Student: The target is a thioesterase family protein from Vagococcus, with this sequence: MTYLEKDYLVEPQFSAQAMGSGELAVLATPAIVAFAENTCQKIAQEFLTSQETTVGVFLDVKHLRASAIGGYVKVKARLIERTDTILTYDFEVFENETCLAKGTHRRAIVEIERFMSKLIE

The starting nanobody is: QVQLQESGGGLVQAGGSLRLSCAASGRIFSNDIMGWFRKAPGKEREFVAAIFVMFGDIYYADSVKGRFAFSRDNAKNTVYLQMNSLKPEDTAVYYCVAIEILSLNLRSGERKVYWGQGTQVTVSS

The predicted pose of the binder on its target:
């Protein structure tokens, strides 16, 4: 699949206050980034072997509107370009019909065991 | 400032099961990784399984897929590795690891790695 929608409950730990990215108890930009990444990484898994996954290497986001804690937001994401080593996506984030954010994301294809081994070096 | 304590290792016959536990003291952040590595005599340390804490995504080494099951108890700050259908090749010291991510880019970012003391798993034929 090259398109996915996912819903995320905006729990209190995803507020700007809780994440340390702002003082207000509103949905944090870094949380939107995390939701977008999570949705994107679920796309296009058919291009990966069982030994591969993807890791984020670039994300561009415009956070257009503030939104509250406690509701749901929906990420809509699509694979727009693929090379042998890079997957490129666009995404939008909605609260109901209102667009909260939009952007572009790139993920590198990595071998799981080698990547995890390098993390502990 | 994260301390990890493994338990549950031991001696088991091939085909048997063990459950490893790793209790963490100190703070585990939502963007952290917890996992298991193992070291067998004469081999390099190898990845076994890990969980990315924020959304609970779990990854396994190919050699253990379908036999090992990773789980996490958020309330107890503890991770588990259920090891089934054990083989002599699974014999190793198993280490719990916590990786504190200090940068948004996992590929090149700063991180701190915390290790447990290890627990011996021995699978006899």
């Amino acid at each position: 699949m090259t398109y996915l929608e996912k819903d995320y409950l905006v729990e209190p730990q995803f507020s700007a206050q809780a994440m340390g990215s702002g003082e207000l108890a509103v949905l944090a930009t870094p949380a939107i980034v995390a939701f977008a990444e999570n949705t994107c990484q679920k796309i296009a898994q058919e291009f990966l072997t069982s030994q591969e996954t993807t890791v984020g290497v670039f994300l561009d986001v415009k956070h257009l509107r503030a939104s509250a804690i406690g509701g749901y937001v929906k990420v809509k994401a699509r694979l727009i370009e693929r090379t042998d080593t890079i997957l490129t996506y666009d995404f939008e984030v909605f609260e109901n019909e209102t667009c909260l954010a939009k952007g572009t994301h790139r993920r590198a294809i990595v071998e799981i065991e080698r990547f995890m081994s390098k993390l502990i070096e | 400032q994260v301390q990890l304590q493994e338990s549950g290792g031991g001696l088991v016959q091939a085909g048997g099961s063990l459950r490893l536990s790793c209790a963490a003291s100190g703070r585990i952040f939502s963007n952290d990784i917890m996992g298991w590595f193992r070291k067998a005599p004469g081999k390099e340390r190898e990845f076994v399984a890990a969980i990315f804490v924020m959304f609970g995504d779990i990854y396994y080494a190919d050699s253990v897929k379908g036999r090992f099951a990773f789980s996490r108890d958020n309330a107890k700050n503890t991770v588990y590795l259920q090891m089934n259908s054990l083989k002599p090749e699974d014999t190793a010291v198993y280490y719990c690891v916590a990786i504190e991510i200090l940068s948004l880019n996992l590929r090149s970012g700063e991180r701190k790695v915390y290790w447990g003391q290890g627990t011996q798993v021995t699978v006899s034929s």

Tutor: All structures and binding effects here are computed, not measured, and may be mistaken.

Student: Numbering sequentially along each chain, what does R107I in the nanobody's CDR3 do?

Tutor: Predicted binding is essentially unchanged. Arg107 lies against the target's Val55 and Phe115, while isoleucine touches Val57 instead. One nonpolar contact seems to substitute for another, so the starting design remains the parent sequence.

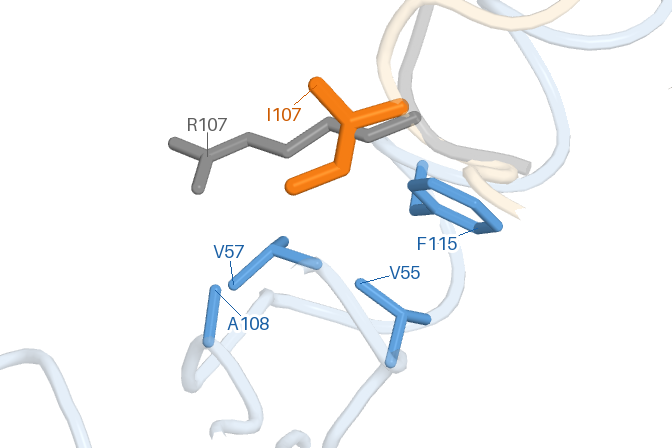
R107I near Val55, Val57, Ala108 and Phe115, with the old side chain gray, the new one orange and target residues blue. Here and below, any dashes link polar atoms that lie close in one sampled model; a bond that most other predictions lack is treated as absent in the text.

Student: What about R111F, also in CDR3?

Tutor: It ranks lower. Arg111 hydrogen-bonds to the target backbone at Lys118 and Leu119 and rests against Leu119. Phenylalanine keeps the Leu119 contact but has neither hydrogen-bond donors nor charge. New contacts from the binder's Asn105 and Leu106 apparently do not compensate.

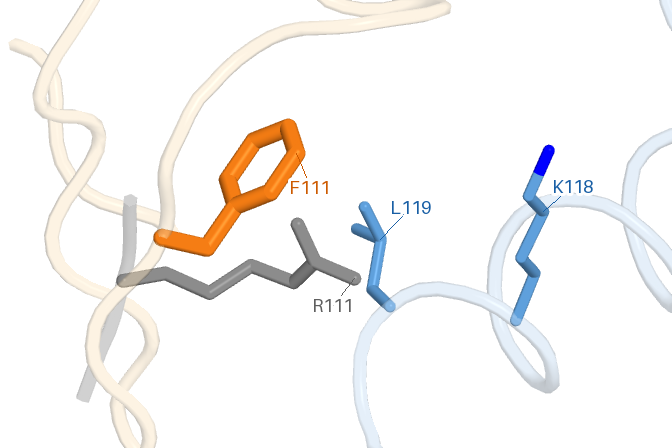
R111F beside the target's Lys118 and Leu119.

Student: And R111L?

Tutor: Predicted binding is sharply reduced. The complex cannot be modelled reliably, so there are no new contacts to interpret. Together with phenylalanine, this suggests that a purely hydrophobic side chain is a poor replacement here. Arg111 stays.

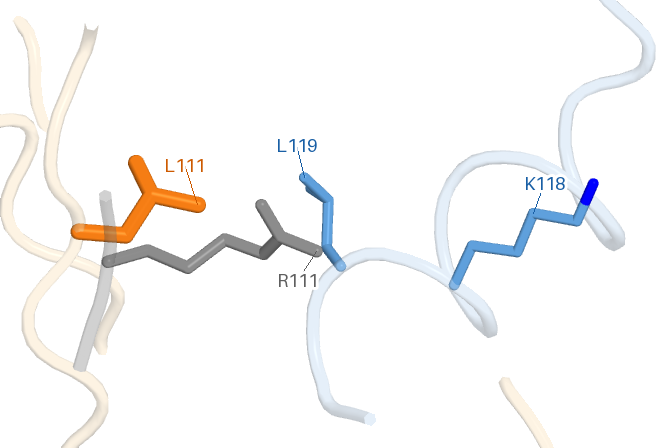
R111L with the target's Lys118 and Leu119.

Student: How does F55I in CDR2 fare?

Tutor: That mutant ranks far lower. Phe55 nestles among the target's Tyr8, Ala34, Phe35 and Asn38, whereas with isoleucine the nanobody has no trustworthy placement. A smaller, branched side chain probably cannot fill the space that the flat ring occupies.

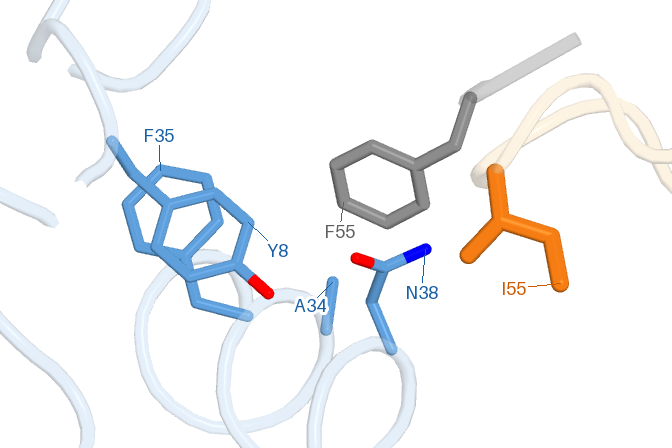
F55I among the target's Tyr8, Ala34, Phe35 and Asn38.

Student: What happens with S30I in CDR1?

Tutor: Predicted binding is improved. Ser30 has no lasting contact with the target, but isoleucine reaches Gln13 and Phe14. The binder's Met54 already touches Phe14, so the larger side chain plausibly extends that hydrophobic patch. An unfavorable approach between the binder's Glu46 and the target's Glu113 also drops out. This mutant becomes the parent sequence.

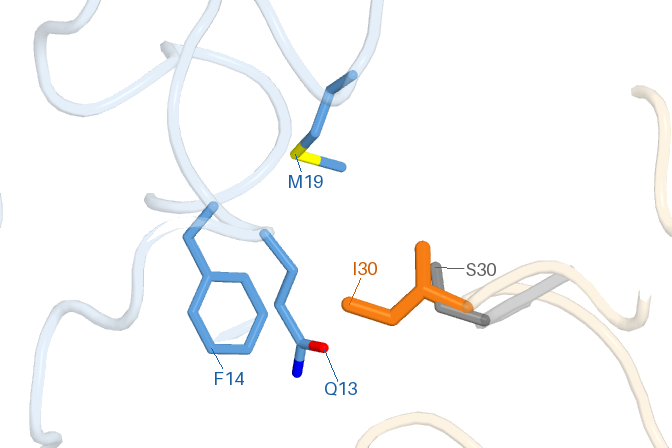
S30I near the target's Gln13, Phe14 and Met19.

Student: What does R107I do on this new background?

Tutor: It ranks about level with the parent sequence and is not kept. Here Arg107 touches the target's Val55, Val57 and Ala108, and isoleucine retains both valines. Arginine's carbon chain probably matters more on this surface than its charge.

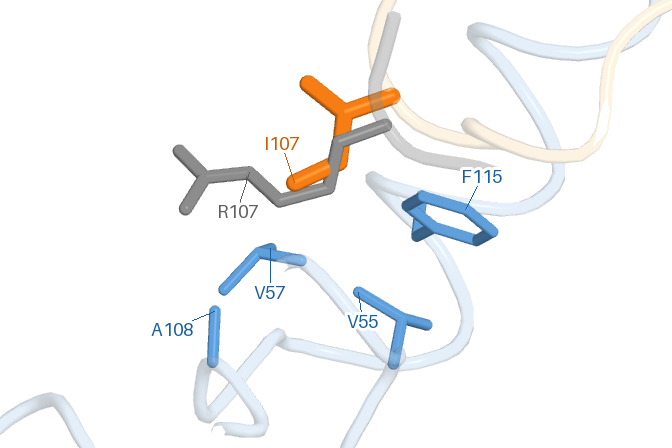
R107I with the target's Val55, Val57, Ala108 and Phe115.

Student: And Y59I in CDR2?

Tutor: It ranks higher. Tyr59 sits against the target's Thr53 and Ile112, while isoleucine meets Met116 in a target helix. The binder's Phe52 loses its own contact with Met116, and Phe37 loses Ser117. A compact aliphatic group may simply fit better against the methionine, though the contacts alone do not establish that. The parent sequence now carries S30I/Y59I.

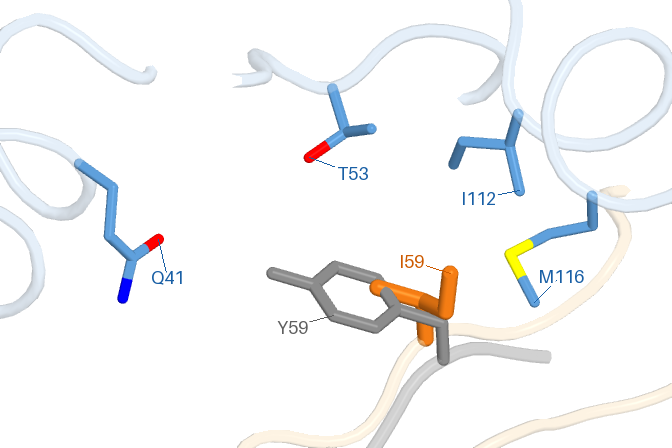
Y59I near the target's Gln41, Thr53, Ile112 and Met116.

Student: What about R111K?

Tutor: Predicted binding is about the same, so arginine stays. Lysine still lies along the target's Leu119, but the backbone hydrogen bonds to Lys118 and Leu119 are gone. Those bonds therefore look dispensable. What lysine shares with arginine, and phenylalanine and leucine lack, is a long, flexible chain ending in a positive charge, which may suit this spot near the target's C-terminus.

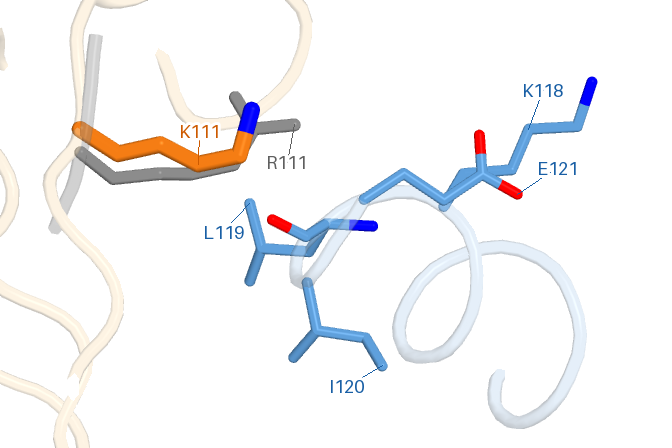
R111K beside the target's Lys118, Leu119, Ile120 and Glu121.

Student: How does L106F in CDR3 compare?

Tutor: There is no real change in rank, and it is not adopted. Leu106 touches the target's Phe115, whereas phenylalanine finds no consistent partner. Neighboring Arg107 also loses Val55 and Phe115. These contacts seem to contribute little, since losing them has no clear cost.

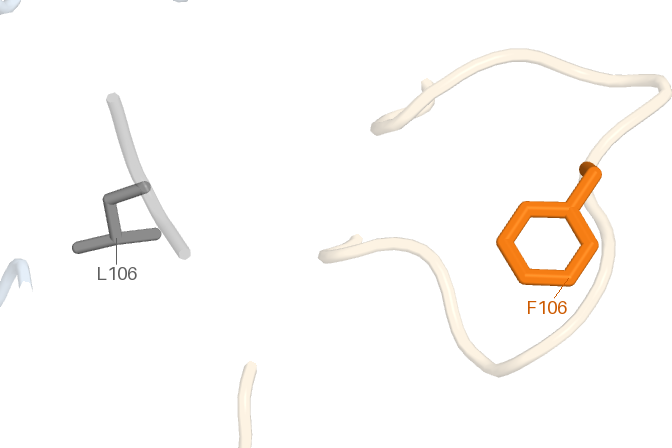
L106F, with the old binder overlaid on the new pose and no target residue near enough to draw.

Student: What is the effect of F55Y?

Tutor: Predicted binding is greatly reduced. Tyrosine keeps the target's Asn38 but loses Tyr8, Ala34 and Phe35. The only addition is a hydroxyl, which may be too bulky or too polar for this site. With the isoleucine result, that points to a need for phenylalanine's particular shape, and Phe55 is retained.

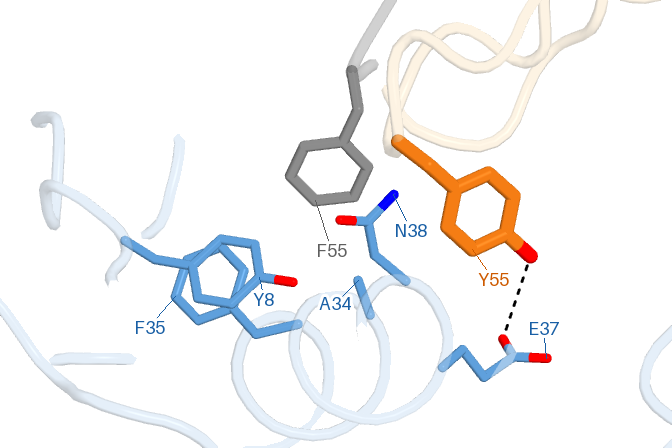
F55Y among the target's Tyr8, Ala34, Phe35, Glu37 and Asn38.

Student: And V113I in CDR3?

Tutor: The ranking hardly moves. Valine and isoleucine both rest against the target's Ile120, so the extra carbon seems to fit without adding anything useful. The parent sequence keeps valine.

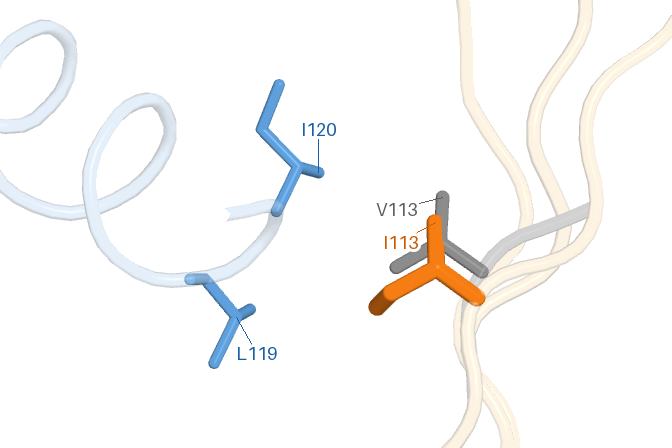
V113I next to the target's Leu119 and Ile120.

Student: What does R107M do?

Tutor: It leaves predicted binding unchanged and is set aside. Methionine reproduces arginine's contacts with the target's Val55, Val57 and Phe115. As with isoleucine, removing the charge has no evident cost, which fits a nonpolar surface that accepts several side chains.

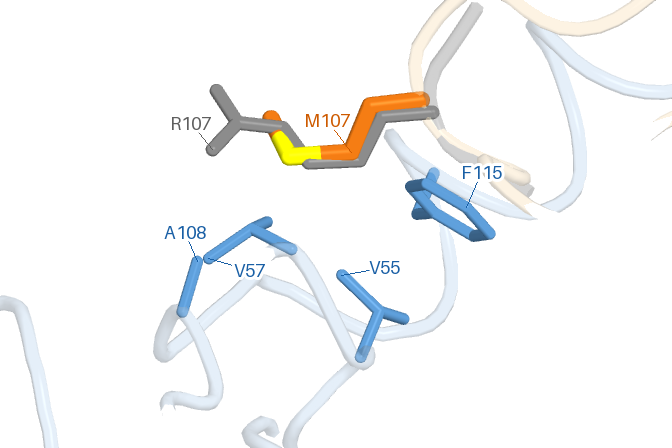
R107M with the target's Val55, Val57, Ala108 and Phe115.

Student: What about A50E in CDR2?

Tutor: This mutant ranks much lower. Ala50 only grazes the target's Met116. Glutamate presses against it, while the binder's Ile59 loses that contact and Leu106 and Arg107 lose Phe115 and Val55, respectively. A larger, charged group probably crowds this hydrophobic region and sheds water without gaining a charged partner.

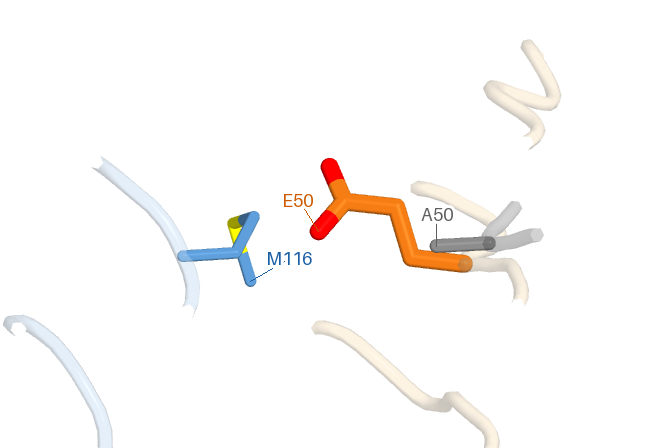
A50E beside the target's Met116.

Student: How does I99F in CDR3 turn out?

Tutor: Predicted binding is reduced. Ile99 lies against the target's Leu119 and Ile120. Phenylalanine keeps Leu119 but trades Ile120 for Met116, and some contacts elsewhere loosen. Both side chains are hydrophobic, so shape is the likelier cause, with the ring fitting this helix less well. Isoleucine stays.

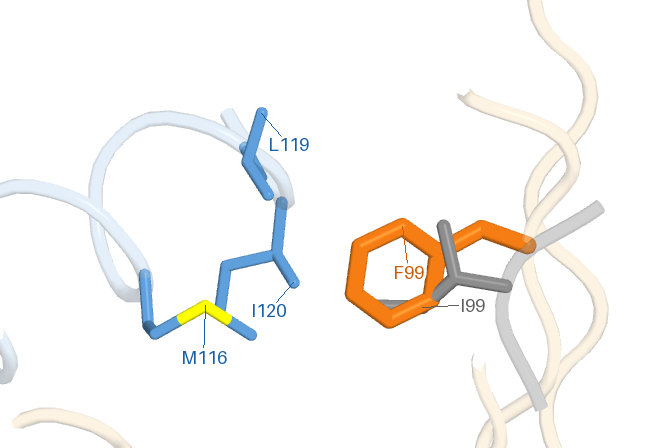
I99F near the target's Met116, Leu119 and Ile120.

Student: And L104G, in the same loop?

Tutor: It ranks higher. Neither leucine nor glycine makes a stable contact with the target. Elsewhere the binder's Phe47 loses Glu113, and Asp57 loses a hydrogen bond to Gln41, so the contacts do not explain the gain. Glycine might let CDR3 bend more comfortably, but that is conjecture. L104G joins the parent sequence.

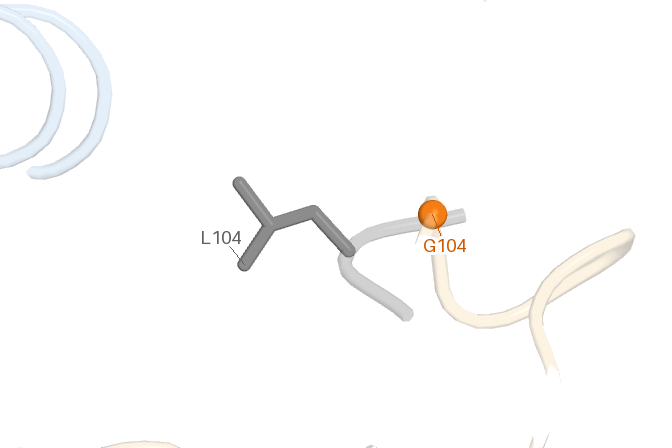
L104G, with no target residue close enough to draw.

Student: What happens with F29D in CDR1?

Tutor: Predicted binding stays about level, and the mutation is not kept. Neither side chain engages the target persistently, although the binder's Phe47 regains Glu113. Lying outside the interface probably explains why such a big chemical change matters so little.

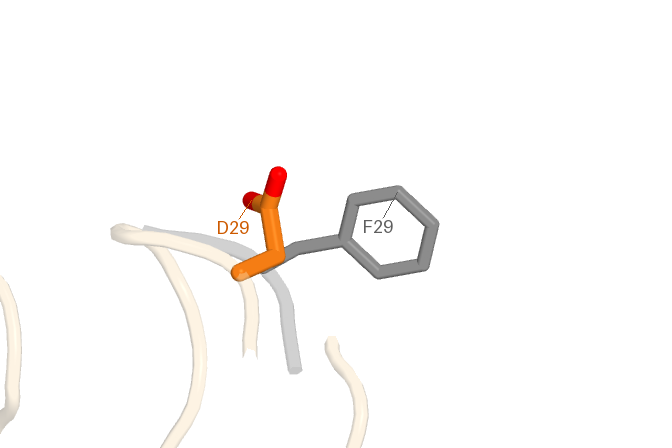
F29D, with no target residue within drawing range.

Student: Which design is best overall?

Tutor: The S30I/Y59I/L104G mutant, which ranks far above the start and has a confidently predicted interface. Its sequence is: QVQLQESGGGLVQAGGSLRLSCAASGRIFINDIMGWFRKAPGKEREFVAAIFVMFGDIIYADSVKGRFAFSRDNAKNTVYLQMNSLKPEDTAVYYCVAIEILSGNLRSGERKVYWGQGTQVTVSS

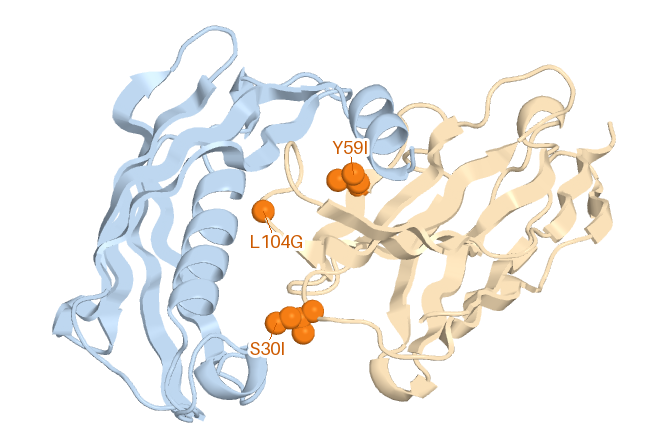
The final complex, with the target pale blue, the binder pale orange and side chains that differ from the start as orange spheres.

Student: So what does this target want from a binder?

Tutor: The predictions favor hydrophobic side chains of well-matched shape in two regions. In one, the binder's Phe55 fits among the target's Tyr8, Ala34, Phe35 and Asn38, while Met54 and Ile30 cover Phe14. In the other, the target's helix bearing Met116, Leu119 and Ile120 meets the binder's Ile59, Ile99 and Val113, along with the framework aromatics Phe37, Phe47 and Trp115.

Among polar positions, they favor arginine or lysine at binder position 111. The binder's Asp57 also forms a salt bridge with the target's Lys42, though no mutant tests its value. Glycine is preferred to leucine at 104, while binder positions 29, 106, 107 and 113 tolerate the replacements tried.

The changes to avoid in the binder are isoleucine or tyrosine at 55, glutamate in place of the small Ala50, phenylalanine at 99, and a purely hydrophobic residue at 111.